The target is the T6SS immunity protein Tdi1 C-terminal domain-containing protein from Pseudomonadaceae.

Target sequence: MLSGREVFGLPTDAAPERFVQALGEPTVRLPMSGNSQGLLYGNSLLLVFQDGRLAEVRCWRLDRFTDELGLGWLQRVAAGAATWDFVVDEQLALGMDRERAVTLLQGLHGDGDEFSDVRQRGGSTLWLGYGQSGDFGLEGPDRQVVTSLTVTFDAPGDE

Starting minibinder sequence: STRQFILDALNEYPDHPDIKKVAEVTLKEYDDYVAENGVPDIVPRDIDDKLILLRVLIELAKRQ

Co-folded model of the target and the binder:
Amino acid sequence: MLSGREVFGLPTDAAPERFVQALGEPTVRLPMSGNSQGLLYGNSLLLVFQDGRLAEVRCWRLDRFTDELGLGWLQRVAAGAATWDFVVDEQLALGMDRERAVTLLQGLHGDGDEFSDVRQRGGSTLWLGYGQSGDFGLEGPDRQVVTSLTVTFDAPGDE
Amino acid sequence: STRQFILDALNEYPDHPDIKKVAEVTLKEYDDYVAENGVPDIVPRDIDDKLILLRVLIELAKRQ
Repeated sequence: MLSGREVFGLPTDAAPERFVQALGEPTVRLPMSGNSQGLLYGNSLLLVFQDGRLAEVRCWRLDRFTDELGLGWLQRVAAGAATWDFVVDEQLALGMDRERAVTLLQGLHGDGDEFSDVRQRGGSTLWLGYGQSGDFGLEGPDRQVVTSLTVTFDAPGDE
Repeated sequence: STRQFILDALNEYPDHPDIKKVAEVTLKEYDDYVAENGVPDIVPRDIDDKLILLRVLIELAKRQ
């Protein structure tokens, strides 16, 4: 959950341990290059810390990619793990209709095309991917939906 | 480098079918992208998602 400039009620410069206290133990801890680490919750929410500060939140359906490749093993290993819905400003979330997402983004500086949107949002950048609801595993009529939602946060030097 | 990371995964986990499958798909997509666009500073999001998946699979394999 991103609301204002806080992520799950914490500032982005909070230490990773505070996010673990708030969210619980991650399903997987990912050492990454460039003095970075990732905390993966379930198979859909990734927090990336760079130099000890939250740099990115990525939300998508990793399980849909693994199902397409016949890799149900990751889904089985993550079974029973906490699943977190990531919502921006109480309105913008995975699986929502593209038309609603575009309407919510209208006031933000940025640009989009038929497959994506990138928008500036007070100290952060929103990255949306769009795709067909059936490919994302949703029931109902074929429609375009948000299939990925990423937030990147500005470097500390931007005040 | 990105390409070397993928190759290292194949070398270190040659008998892991999930790692092999993801690494081979990702390598093909990466090489196709490079052939069209040159070596990128920042990989496209869909390739980067597969690189994240590969990192996840490697970490889980270490725990087995």

All structures and effects on binding are computed rather than measured, reflecting how a structure prediction model judges the interface.

In the first trial, binding by the R55W/E59K variant is predicted to trail that of the starting design. Originally, R55 and E59 on the binder's third helix rest against target M32 and target V28 and P31, respectively. The variant has no reliable placement, so neither the added bulk nor the charge reversal can be singled out. Both are dropped.

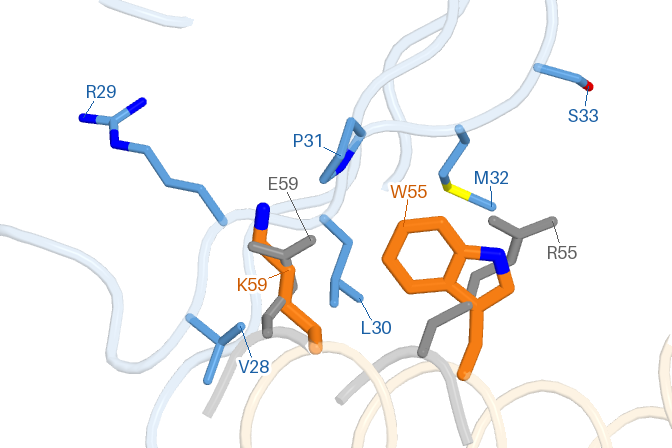
R55W/E59K near target V28 to S33, with old side chains gray, new ones orange and target residues blue. These views use one predicted model apiece and draw its polar contacts as dashes; a bond that most other predictions lack is treated as absent in the text.

With R45S/R55Q/A61F, all on helix 3, affinity is expected to stay about the same. S45 gives up a salt bridge to target E56, position 55 shifts from target M32 to L30, and F61 reaches target W73, which alanine does not. Losses and gains may cancel, and the starting design stays.

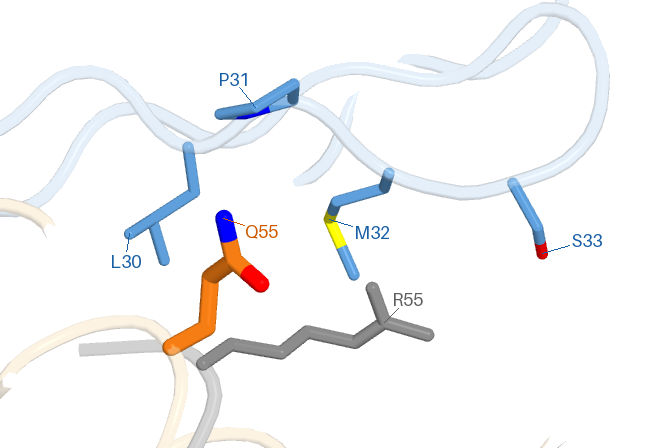
R55Q beside target L30, P31, M32 and S33.

Predicted affinity following D49Q/A61I turns out higher. Position 49 on helix 3 loses its salt bridge to target R58, but I61 now meets target W73, and binder D18 gains hydrogen bonds to the backbone of target W73 and L74. Better anchoring around this tryptophan may outweigh the lost charge pair. Both substitutions are kept.

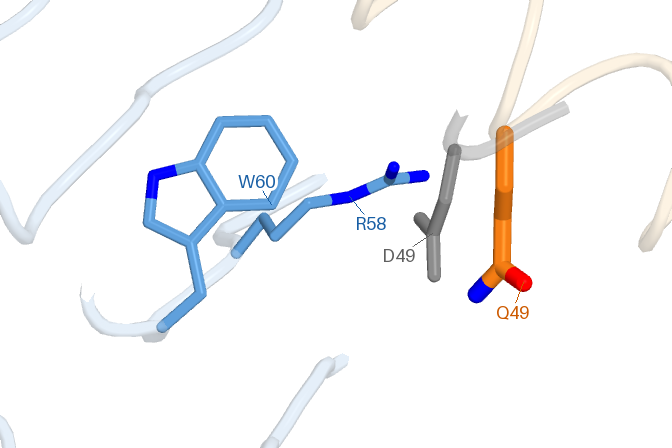
D49Q with target R58 and W60.

The modelled grip of the R55N variant loosens relative to the best design so far. Binder R55 lies against target M32 and hydrogen-bonds to the backbone of target P31. Asparagine may be too short to do the same, though the variant gives no dependable structure to check. R55 stays.

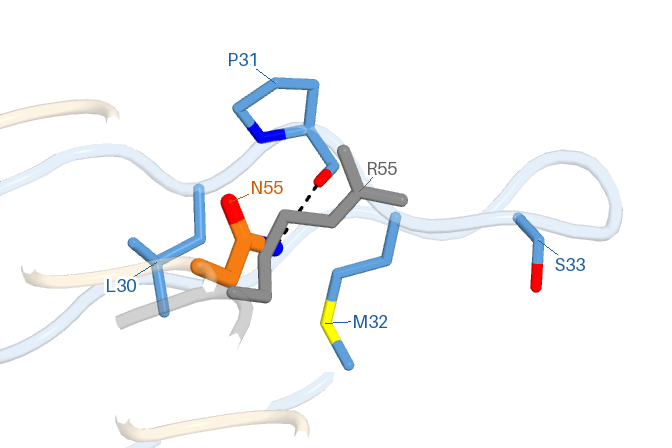
R55N beside target L30 to S33.

The computed binding call for L53Y/L57I/R63L is a gain. On helix 3, Y53 keeps leucine's contact with target F65, adds target W60 and L62, and hydrogen-bonds to that tryptophan. I57 still touches target W73 and L74, while L63 loses a hydrogen bond to the backbone of target T27. Tyrosine plausibly suits the aromatic patch, but its effect is not isolated. All three carry forward.

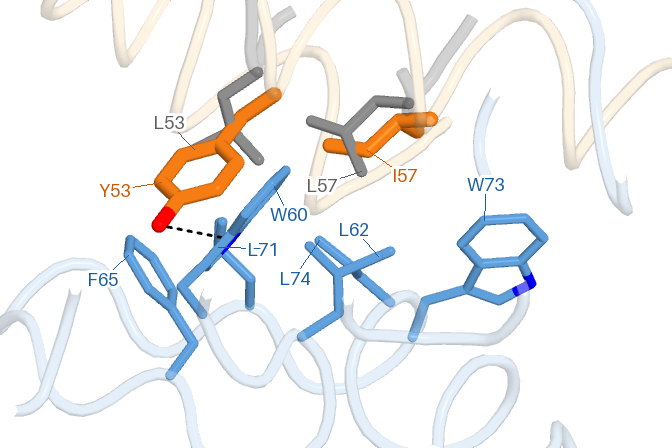
L53Y/L57I among target W60, L62, F65, W73 and L74.

Applied to this binder, E59D/L60Y is predicted to be strongly detrimental. Beforehand, binder E59 lies along target V28, L30 and P31, and binder L60 against target V28, W73 and V77. Shortening one side chain while enlarging its neighbor leaves no credible bound arrangement, and the pair is discarded.

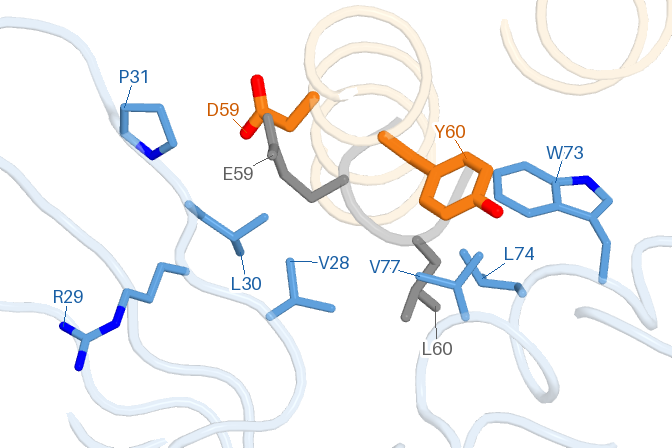
E59D/L60Y near target V28, L30, P31, W73 and V77.

Predicted binding by the D18L variant falls far behind that of the best design so far. D18, on binder helix 2, hydrogen-bonds to the backbone of target G72, W73 and L74. A leucine side chain cannot accept such bonds, which probably explains why the variant has no settled position. D18 is retained.

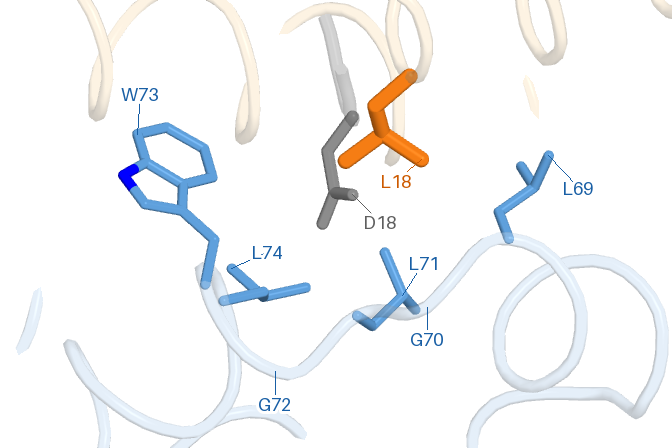
D18L beside target L69 to L74.

With Y53L/I57L/I61H, affinity is expected to decrease sharply. The substitutions remove the tyrosine bonded to target W60, reshape a side chain lying on target W73 and L74, and put a polar ring where isoleucine meets that same W73. The resulting complex is too uncertain to apportion blame, and none is kept.

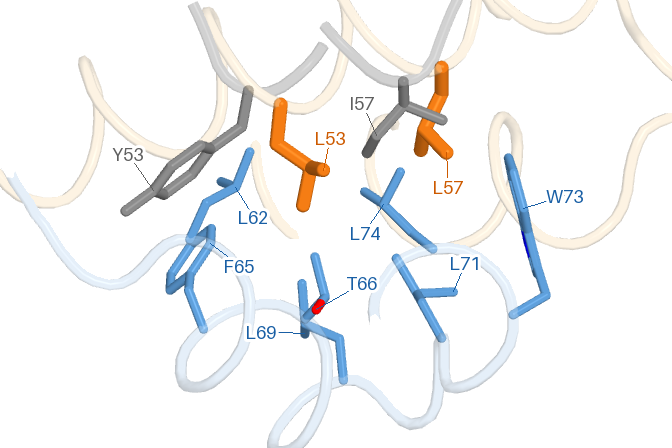
Y53L/I57L near target L62, F65, L71, W73 and L74.

Computed affinity following D18F/R55H turns out much lower. Both original residues hydrogen-bond to the target backbone, D18 at G72 to L74 and R55 at P31. The variant cannot be placed reliably, but it echoes D18L in suggesting that hydrophobic bulk cannot replace the carboxylate. Both substitutions are dropped.

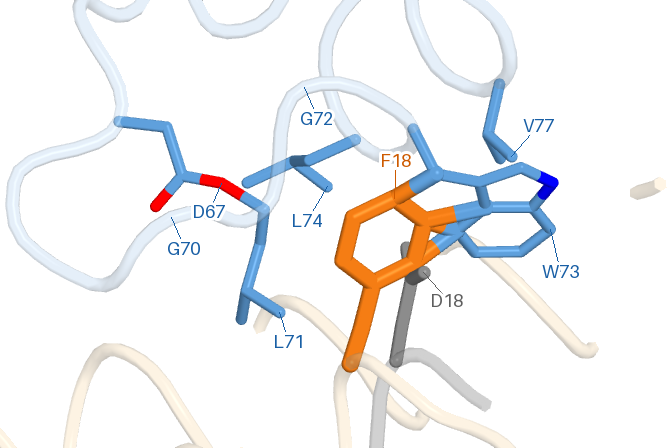
D18F near target G70 to L74 and V77.

The predicted grip of the R45H/Q49W variant neither tightens nor loosens appreciably. H45 stays against target W127 but loses the salt bridge to target E56. W49 trades a hydrogen bond to target R58 for packing against target R58, W60 and S148. The broader surface may offset the lost polar bonds, and the pair is not adopted.

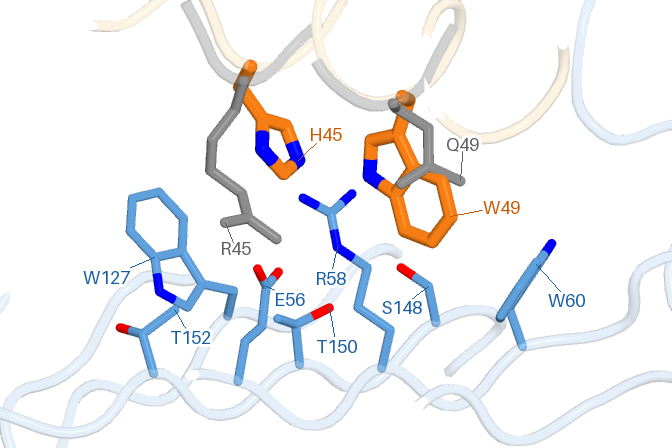
R45H/Q49W with target E56, R58, W60, W127 and S148.

The computed call for Q49D/Y53L/I61A, which restores three starting residues, is a large loss of binding. D49 regains its salt bridge to target R58, but position 53 leaves the aromatic patch for target L71, A61 lets go of target W73, and binder D18 loses its backbone hydrogen bonds. The salt bridge apparently cannot make up for all this, so the reversions are rejected.

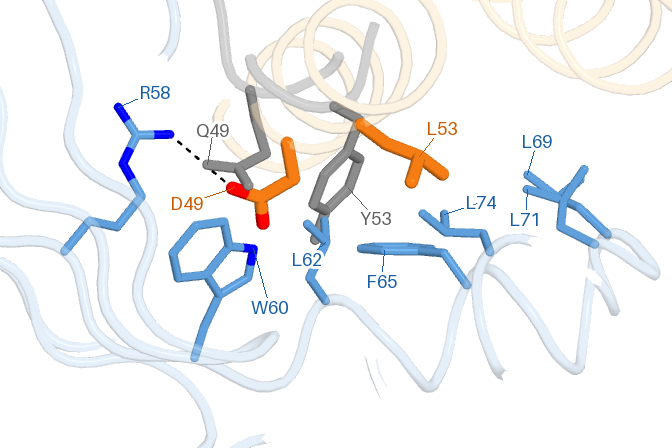
Q49D/Y53L among target R58, W60, L62, F65 and L71.

Applied alone, L60Y is predicted to be roughly neutral for binding and is not kept. Tyrosine preserves the contacts with target W73 and V77 and exchanges target V28 for L74. This tolerance suggests that the earlier E59D/L60Y loss stems from E59D, alone or in combination, perhaps because aspartate has less reach.

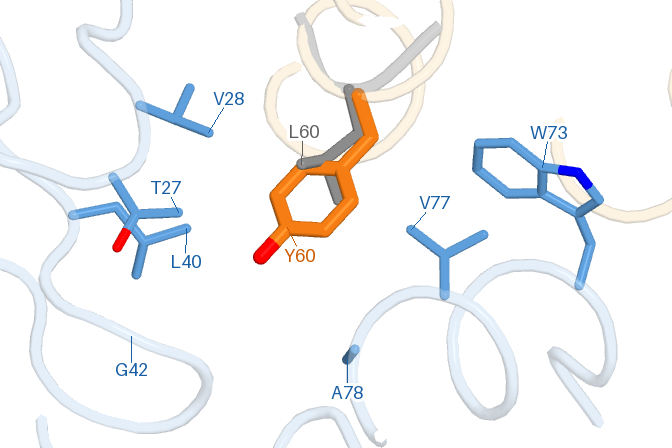
L60Y near target V28, W73, V77 and A78.

Binding by the R45E/I57L variant is predicted to lag far behind that of the best design so far. Binder R45 pairs with target E56, so glutamate there would plausibly turn attraction into repulsion. No trustworthy complex emerges, however, and I57L beside target W73 and L74 may contribute. Neither carries forward.

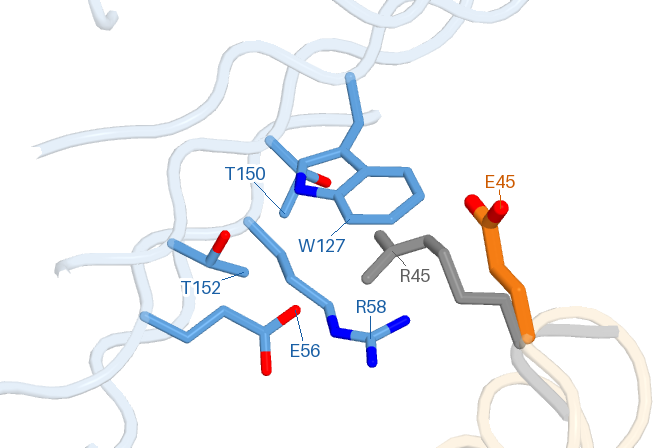
R45E, laid onto the earlier design's pose, near target E56, R58 and W127.

With V56W, affinity is expected to increase. Valine, midway along binder helix 3, touches target L30 and L40, whereas tryptophan spans target L40, N43, W60, L62, L74 and A78. The large ring appears to fill a mostly hydrophobic hollow, outweighing the loss of binder Y53's hydrogen bond to target W60. This becomes the best design so far.

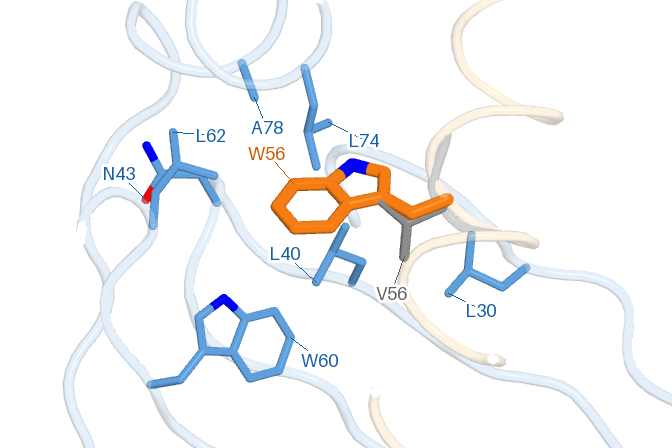
V56W among target L30, L40, N43, W60, L62, L74 and A78.

Predicted affinity following I61F turns out far lower. Binder I61 rests on target W73, and the variant has no convincing placement. Phenylalanine does reach that tryptophan in the earlier R45S/R55Q/A61F variant, so any misfit seems to depend on the surrounding design, and the contacts do not explain it. I61 stays.

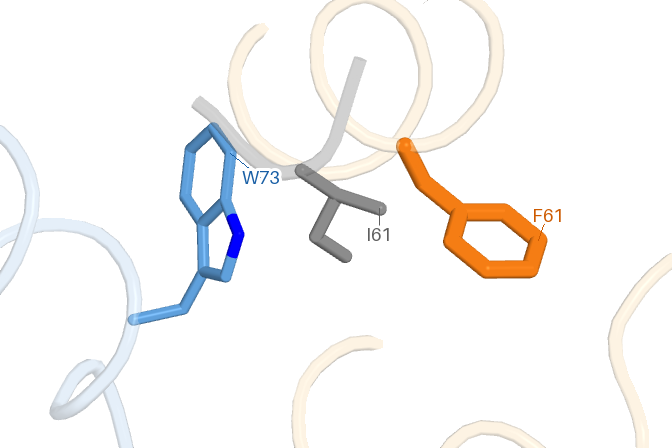
I61F beside target W73.

The modelled grip of the I52V/R55H/L60Y variant loosens. On helix 3, the smaller V52 keeps target L46 but loses target R58, while H55 keeps the backbone bond to target P31 but leaves target M32. Y60 adds target V28 and A78, yet binder E59 loses target L30 and P31. Several small packing losses may add up, and the set is dropped.

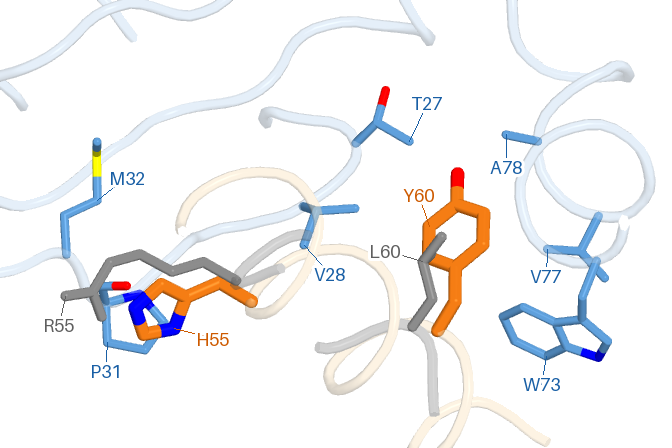
R55H/L60Y near target V28, P31, M32, W73, V77 and A78.

The computed binding call for H16N/D18E/W56V is a heavy loss. The substitutions replace a binder loop histidine that touches target W73, lengthen the backbone-binding aspartate, and remove the large ring at position 56. Undoing V56W probably accounts for part of the drop, but without a reliable complex the shares are unclear. None is kept.

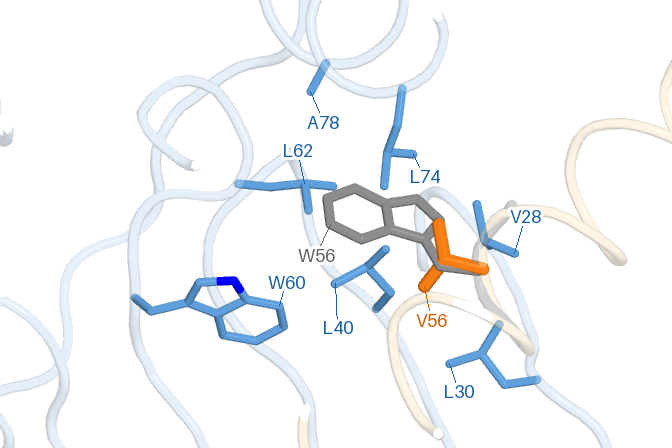
W56V among target L30, L40, W60, L62, L74 and A78.

Applied to the best design so far, L7K/D31E is predicted to benefit binding. Positions 7 and 31, on binder helices 1 and 2, make no lasting target contact before or after. Binder Y53 gains a hydrogen bond to the backbone of target F65, hinting at an indirect effect that the contacts leave unexplained. Both substitutions are kept.

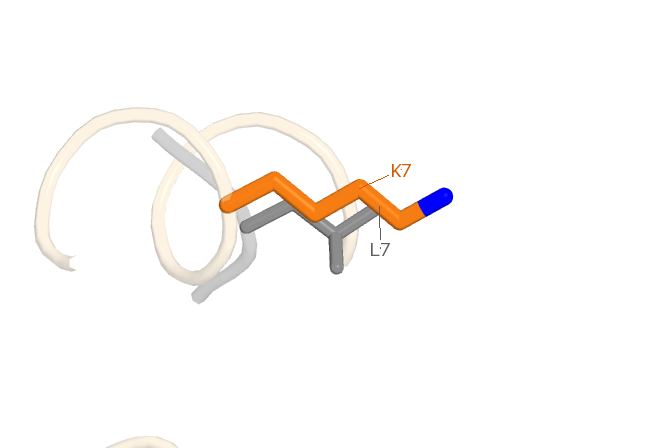
L7K, with no target residue close enough to be drawn.

The best design overall carries L7K/D31E/D49Q/L53Y/V56W/L57I/A61I/R63L. Its interface is modelled with confidence, and its predicted binding is far better than that of the starting design.

Final sequence: STRQFIKDALNEYPDHPDIKKVAEVTLKEYEDYVAENGVPDIVPRDIDQKLIYLRWIIELIKLQ

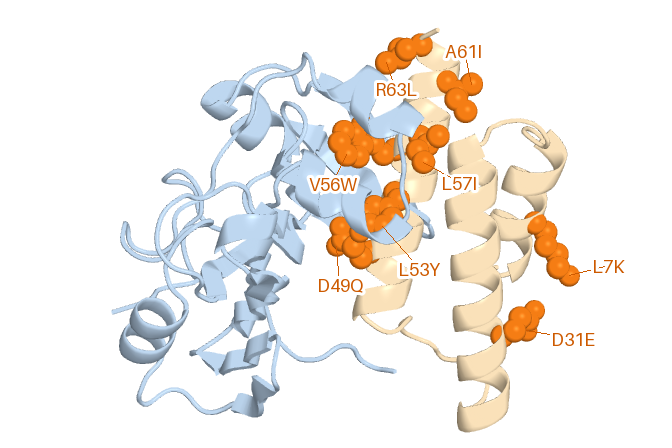
The final complex, with the target pale blue, the binder pale orange and side chains that differ from the start as orange spheres.

The predictions favor a binder that lays a hydrophobic face of helix 3 across the target's aromatic and aliphatic surface. Tryptophan at binder position 56 is the clearest single gain. Around it, the favored design has Y53 against target F65, L69 and L71, I52 against target L46, and I57, L60 and I61 around target W73. Position 60 can tolerate tyrosine, at least with valine at 56.

The favored polar anchors are aspartate at binder position 18 for the backbone of target G72 to L74, arginine at 55 for the backbone of target P31, and glutamate at 59 along target V28, L30 and P31. Binder R45 and D48 pair with target E56 and R58, respectively, while position 49 needs no charge. The predictions argue against hydrophobic residues at 18, asparagine at 55 and swapping I61 for phenylalanine. Less certainly, since these come only in combinations, they also disfavor an acid at 45 and a shorter or positively charged residue at 59.